Researcher: The target is a short-chain dehydrogenase from Pseudomonas.

Target sequence: MSSHISMTHNEHSIPVLLVSSEAPLDVLHSSAASRFLAVTQMMESLASLDISSAKGADVQQLAHAAAMLLRDGCDVMDVLGRQIRLRV

Starting nanobody: EVQLVESGGGLVQAGGSLRLSCAASGFTFSDFLMYWYRQAPGKQRVVVASITSSGSALYSNSVKGRFTISRDNAKNTVYLQMNSLKPEDTAVYYCARFSSGYDYGGFHWGQGTQVTVSS

Structure prediction before any mutation:
């Protein structure tokens, strides 16, 4: 019975980022939703900018930022889904 | 605490110029992408320009050639030089920071500065 669940598994030995499995369901939901909203806004912004002069390194940095937020959002959503089944 | 404070807005006639400033505090400014957005009455916020930590700038097609985004990392300030202003540029202009950090994730917004362009 775990009160905290590791987010990404990229660092096998030391889980620095954790999700509280005992957090209220609406807090878990809003935490995931806010991350997805941030990426949505970033992608809508890129779609509205003229990227013809963008440097590849800058684009890769943005893609990495989006991937981190999406990974965190997905990890929180996984916890939310499990807790809905357990708390019902 | 992350703070973004916009200034330099005002009333200007079409064809005129304004320079907006955004003073940043509470984070390592030089590490972050910075944006200008605007929100016209009754519409959603839309991006106007972005500038990377290294100074590379992108613009929306509606402002390209008229607006210039710049940053001064020593002063923790991002600027928007707006030339050849049109009535359709009337909006509240927001400075924004984007971060992927867990504690800072997403966009952080300033309070905005009003720009009004009269015909």
């Amino acid at each position: 019975m775990s009160s905290h669940i590791s987010m990404t598994h990229n660092e096998h030995s030391i889980p620095v980022l954790l999700v509280s499995s005992e957090a209220p369901l609406d807090v878990l939901h809003s935490s995931a939703a806010s991350r997805f909203l941030a990426v949505t806004q970033m992608m809508e912004s890129l779609a509205s900018l003229d990227i013809s002069s963008a440097k590849g390194a800058d684009v890769q940095q943005l893609a990495h930022a989006a991937a981190m937020l999406l990974r965190d959002g997905c990890d929180v959503m996984d916890v939310l889904g499990r807790q809905i089944r357990l708390r019902v | 605490e992350v703070q973004l404070v916009e200034s330099g807005g005002g009333l200007v006639q079409a064809g005129g110029s304004l320079r907006l400033s955004c003073a940043a505090s509470g984070f390592t400014f030089s590490d972050f992408l910075m944006y200008w957005y605007r929100q016209a009455p009754g519409k959603q916020r839309v991006v106007v320009a972005s500038i990377t930590s290294s100074g590379s700038a992108l613009y929306s097609n509606s402002v390209k050639g008229r607006f210039t985004i710049s940053r001064d990392n020593a002063k923790n300030t991002v600027y928007l030089q707006m030339n050849s202003l049109k009535p359709e540029d009337t909006a509240v202009y927001y400075c924004a920071r984007f971060s992927s950090g867990y504690d800072y994730g997403g966009f952080h917004w300033g309070q905005g500065t009003q720009v009004t362009v009269s015909s």

Modeller: All structures and binding outcomes here are computed rather than measured.

Researcher: What does D31E/G105A do? Binder D31 in CDR1 has no steady partner, and G105 in CDR3 grazes target L69.

Modeller: Predicted affinity increases, and this design becomes the parent sequence, the base for further swaps. E31 still lacks a partner, while A105 brushes target R35 and L69. Such faint contacts do not explain the gain, and neither swap can be credited alone.

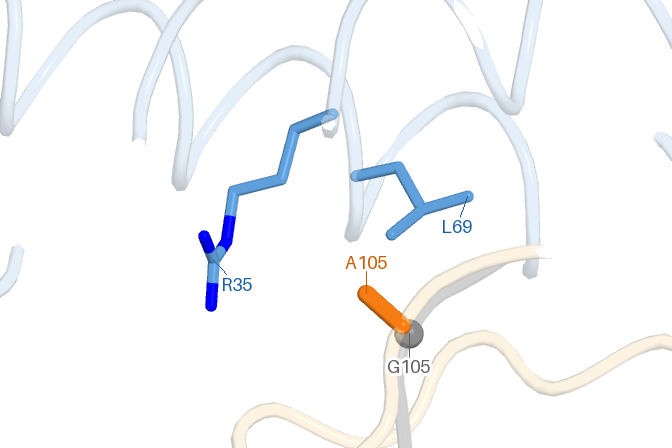
G105A beside target R35 and L69, with the old side chain gray, the new one orange and target residues blue. Only one of the repeated predictions is pictured each time, with dashes for its possible hydrogen bonds; the discussion ignores those that don't recur across predictions.

Researcher: And S56R/L58K/G106A? In CDR2, S56 hydrogen-bonds to target K55 and D58, and L58 rests against target L49, I51 and A54. G106 in CDR3 grazes target A38.

Modeller: It is predicted to bind far more weakly, with no reliable placement on the target. Positive charges may sit badly near target K55 and that nonpolar patch, though G106A could also be responsible.

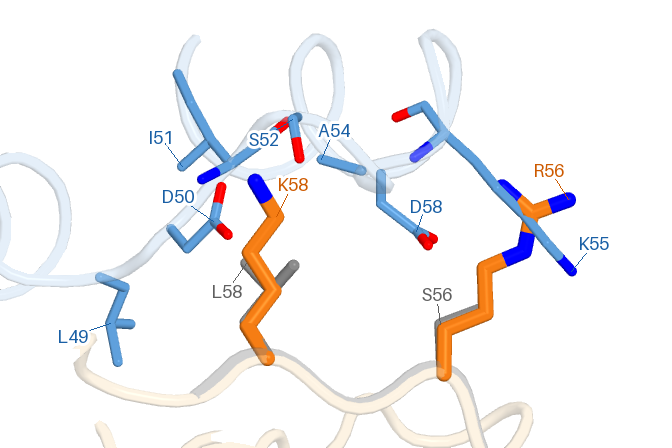
L58K and S56R laid onto the parent's pose, near target L49, I51, K55 and D58.

Researcher: What about G106D alone, at the glycine beside target A38?

Modeller: Predicted affinity decreases sharply, and the binding geometry becomes uncertain. There may be no room for a charged side chain, or the loop may need glycine's backbone freedom.

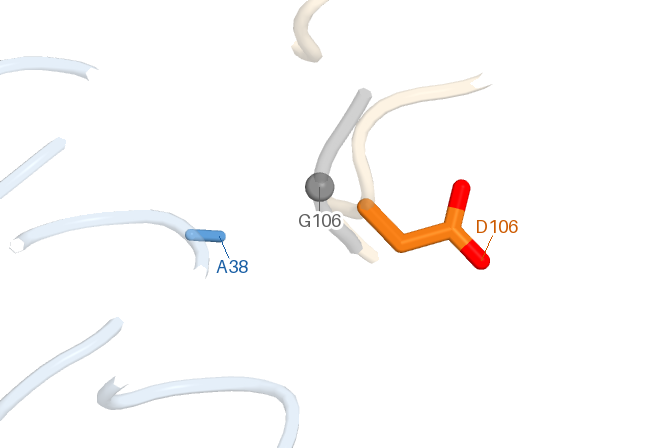
G106D beside target A38.

Researcher: S54H/S56Y replaces a serine that skims target D58 and the one bonded to target K55 and D58. How does it fare?

Modeller: The pair is predicted to destabilize the complex greatly. No dependable structure emerges, so crowding by the larger rings is only a possible reason.

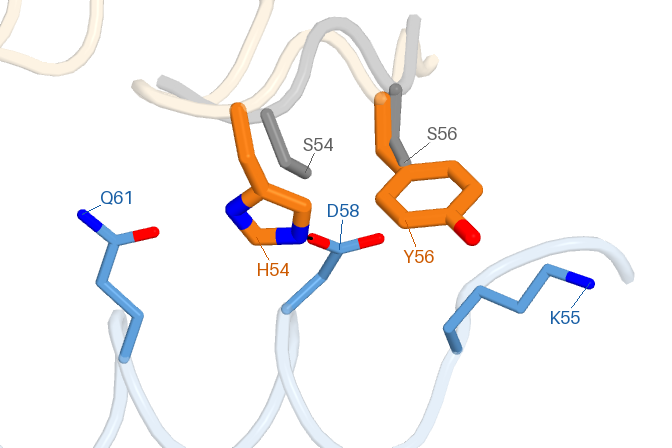
S54H and S56Y near target K55, D58 and Q61.

Researcher: Binder S99 in CDR3 just reaches target L69. What happens with S99Y?

Modeller: The design is predicted to bind more weakly. The tyrosine finds no lasting contact, and neighboring S100 loses its packing against target A65, suggesting that the ring displaces the loop.

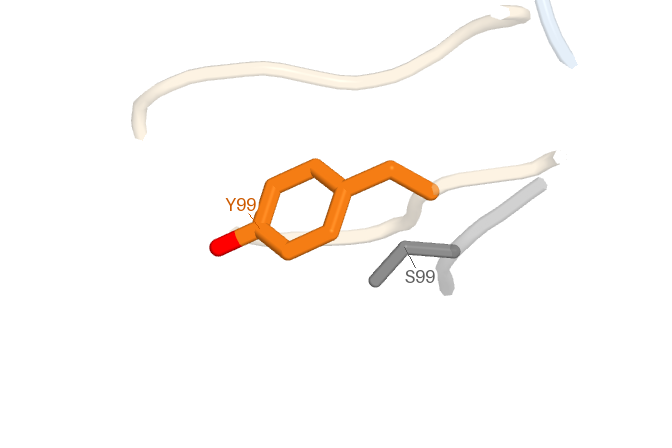
S99Y on the binder.

Researcher: And S56I alone, at the serine that hydrogen-bonds to target K55 and D58?

Modeller: Predicted affinity decreases. Isoleucine leans on target K55, and binder L33 gains packing with target L62, but the serine's hydrogen bonds are gone. A small hydroxyl probably suits these charged neighbors better than a hydrocarbon does.

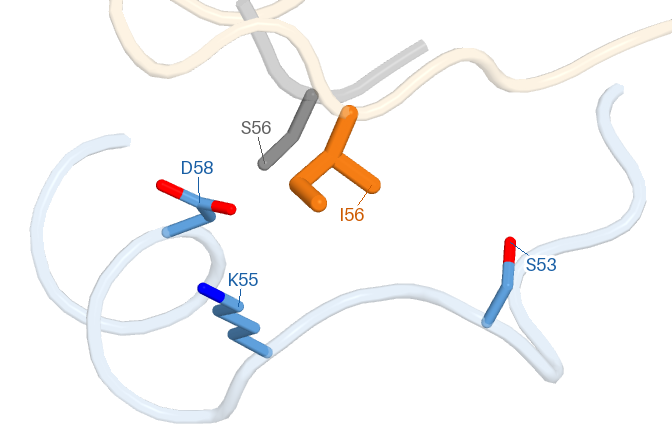
S56I near target S53, K55 and D58.

Researcher: What does L58Y do, where leucine lies against target L49, I51 and A54?

Modeller: It is predicted to stabilize the complex, and it joins the parent sequence. Y58 packs against target L49, A54 and D58, and hydrogen-bonds to target D58 and the K55 backbone. Tyrosine likely suits this boundary because its ring covers nonpolar surface while its hydroxyl reaches polar partners.

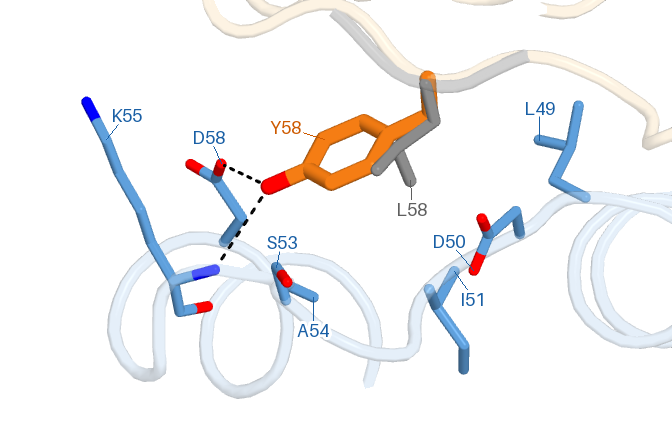
L58Y among target L49, I51, A54, K55 and D58.

Researcher: In CDR1, L33 makes only glancing contact with target L62. What about L33F?

Modeller: Predicted affinity is essentially unchanged, so the parent sequence keeps leucine. F33 settles against target L62 and binder V47 against target S48, but binder Y102 and F107 lose packing with target M7 and M42, respectively. The gains and losses may cancel.

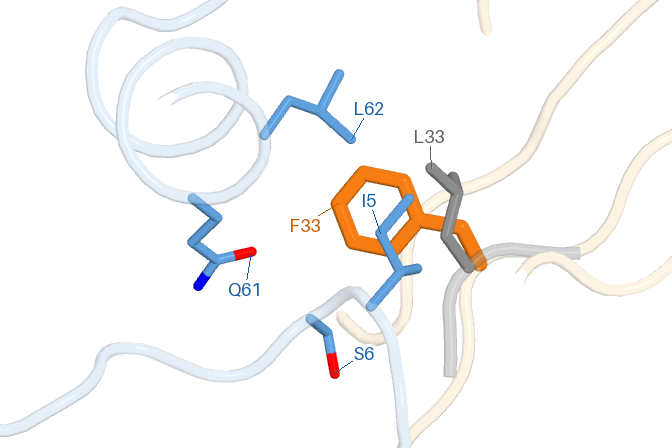
L33F near target I5, S6, Q61 and L62.

Researcher: How about Y58L/D103A/F107L? Y58 bonds to target K55 and D58. In CDR3, D103 has no steady partner, and F107 lies on target Q41 and M42.

Modeller: This design is predicted to bind more weakly. L58 regains target I51 but loses the hydrogen bonds. L107 keeps only target Q41, adding a backbone hydrogen bond, and binder Y102 loses packing with target M7 and D72. Given the L58Y result, removing tyrosine probably contributes.

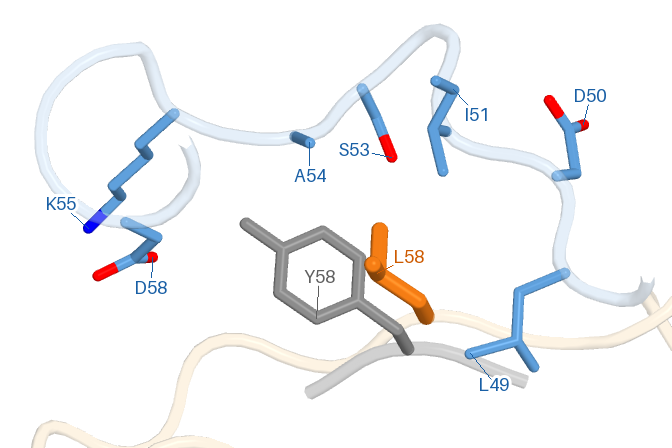
Y58L beside target L49, I51, A54, K55 and D58.

Researcher: Y58L/S100V replaces that same tyrosine, plus the CDR3 serine against target A65 and L69. What follows?

Modeller: A large decrease in predicted affinity. Position 58 again loses its hydrogen bonds, V100 keeps only target L69, and binder Y102 again loses packing with target M7 and D72. Branched valine may fit poorly against the helix, though its share is not isolated.

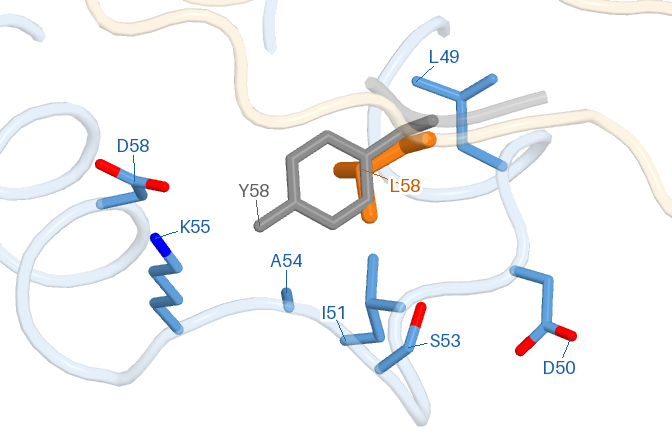
Y58L with target L49, I51, A54 and D58 nearby.

Researcher: And T52I/S56T in CDR2? T52 sits against target D58, and S56 bonds to target K55 and D58.

Modeller: These swaps are predicted to destabilize the complex severely. I52 still meets target D58, but T56 only grazes it, without the serine's bonds. Binder Y58 also loses its bond to the target K55 backbone. Together, the bulkier side chains may push CDR2 out of register.

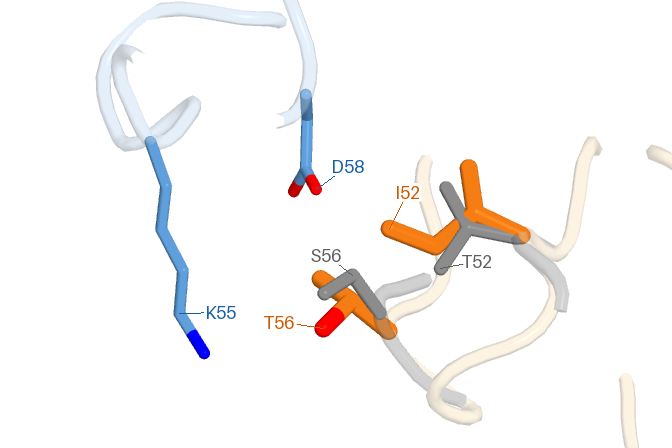
T52I and S56T beside target K55 and D58.

Researcher: What about L33F/S100A/Y102R? L33 skims target L62, and S100 meets target A65 and L69. Y102 lies against target M7, L17 and D72, hydrogen-bonding to D72 and, through its backbone, to target R35.

Modeller: The design is predicted to bind more tightly and becomes the parent sequence. F33 presses on target Q61 and L62, A100 keeps the serine's contacts, and R102 keeps the tyrosine's packing and backbone bond while forming a salt bridge with target D72. That charge pairing is a plausible reason, since L33F alone is neutral, but S100A or the combination could matter too.

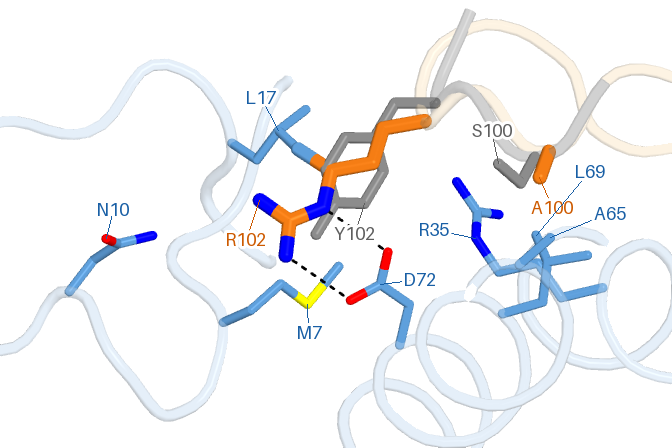
Y102R and S100A among target M7, L17, R35, A65, L69 and D72.

Researcher: How does F33R/F98Y/G106A fare? F33 covers target Q61 and L62, F98 in CDR3 nestles against target A38, M42 and L69, and G106 grazes target A38.

Modeller: Predicted affinity decreases steeply, leaving no trustworthy arrangement to inspect. Polar groups may disturb these largely nonpolar contacts, or losing the glycine may strain the loop. The effects cannot be separated.

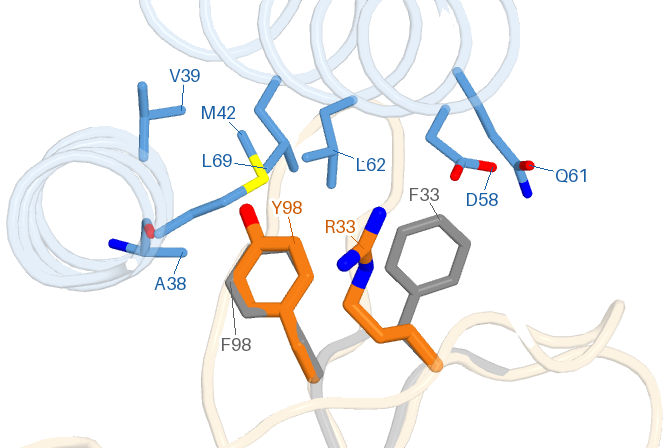
F98Y and F33R laid onto the parent's pose, near target A38, M42, Q61, L62 and L69.

Researcher: And G106S alone, next to target A38?

Modeller: It is predicted to bind more weakly. Serine still only brushes that alanine, while binder A100 loses target A65 and L69, and binder V47 loses target S48. Even a small side chain may shift CDR3, consistent with the aspartate and alanine designs.

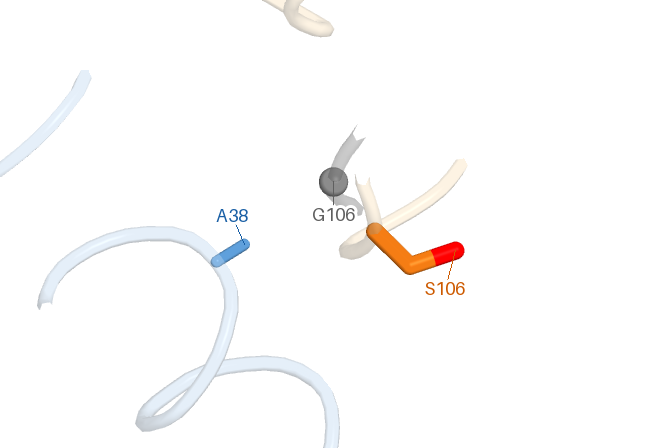
G106S beside target A38.

Researcher: F33L/Y58S replaces the ring on target Q61 and L62 and the one on target L49, A54 and D58. What is the result?

Modeller: The pair is predicted to destabilize the complex substantially. L33 retains only target L62. S58 touches target L49 and bonds to the target D50 backbone, while binder S56 loses its bond to target K55. New bonds from binder T52 and S54 to target D58 apparently cannot replace what the rings provide.

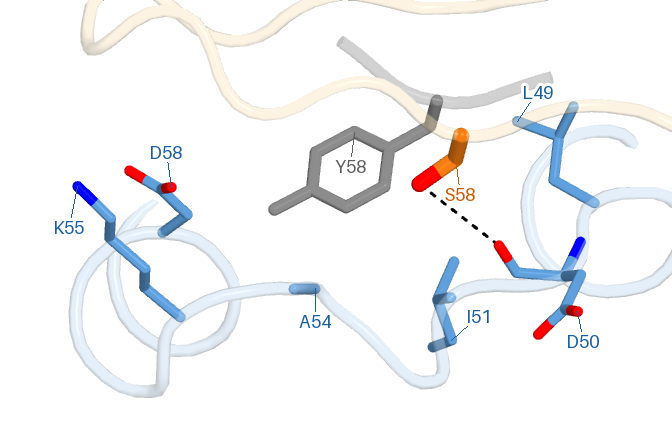
Y58S near target L49, D50, A54, K55 and D58.

Researcher: What about A100M/A105Y? A100 rests on target A65 and L69, and A105 on target R35.

Modeller: Predicted affinity decreases. M100 reaches target Q61, L62 and A65, while Y105 bonds to target S34 and R35 and touches L69. However, binder F98 loses target L69, and binder R102 loses its backbone bond to target R35. The larger residues may gain their contacts by dislodging their neighbors.

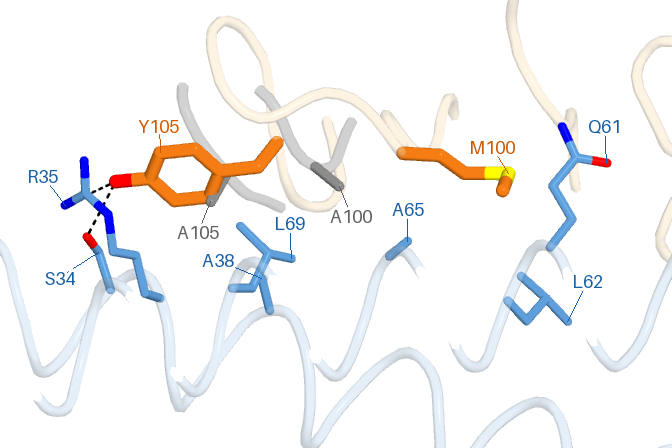
A100M and A105Y among target S34, R35, Q61, L62, A65 and L69.

Researcher: Which design ranks highest overall?

Modeller: The one carrying D31E/L33F/L58Y/S100A/Y102R/G105A. It is predicted to bind far more tightly than the start, with moderate confidence in the modelled interface.

Its sequence: EVQLVESGGGLVQAGGSLRLSCAASGFTFSEFFMYWYRQAPGKQRVVVASITSSGSAYYSNSVKGRFTISRDNAKNTVYLQMNSLKPEDTAVYYCARFSAGRDYAGFHWGQGTQVTVSS

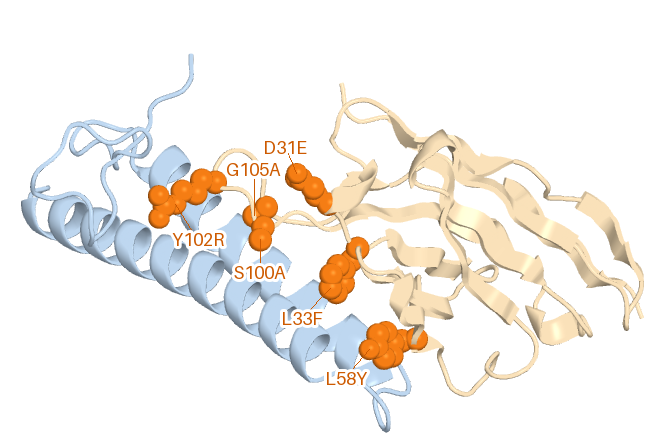
The whole final complex, with the target pale blue, the binder pale orange and side chains that differ from the start as orange spheres.

Researcher: What does this target want from a binder?

Modeller: In CDR2, the predictions favor tyrosine at 58, spanning target L49, A54 and D58, and a small hydrogen-bonding serine at 56. In CDR3, they favor glycine at 106. Single swaps support all three.

With less direct evidence, they favor nonpolar F98 against target A38, M42 and L69, small residues at binder 100 and 105, and a long, positive side chain at 102 facing target D72. Binder 33 accepts leucine or phenylalanine. Other modelled contacts go untested: binder Y37 and V47 meet target S45, and binder Y59 and K64 hold target D50.

The predictions argue against added bulk around binder 52 to 56 or at 99 and 100, removing the ring at 58, and any of the tested replacements for G106. New contacts appear to be worth little when they displace existing ones.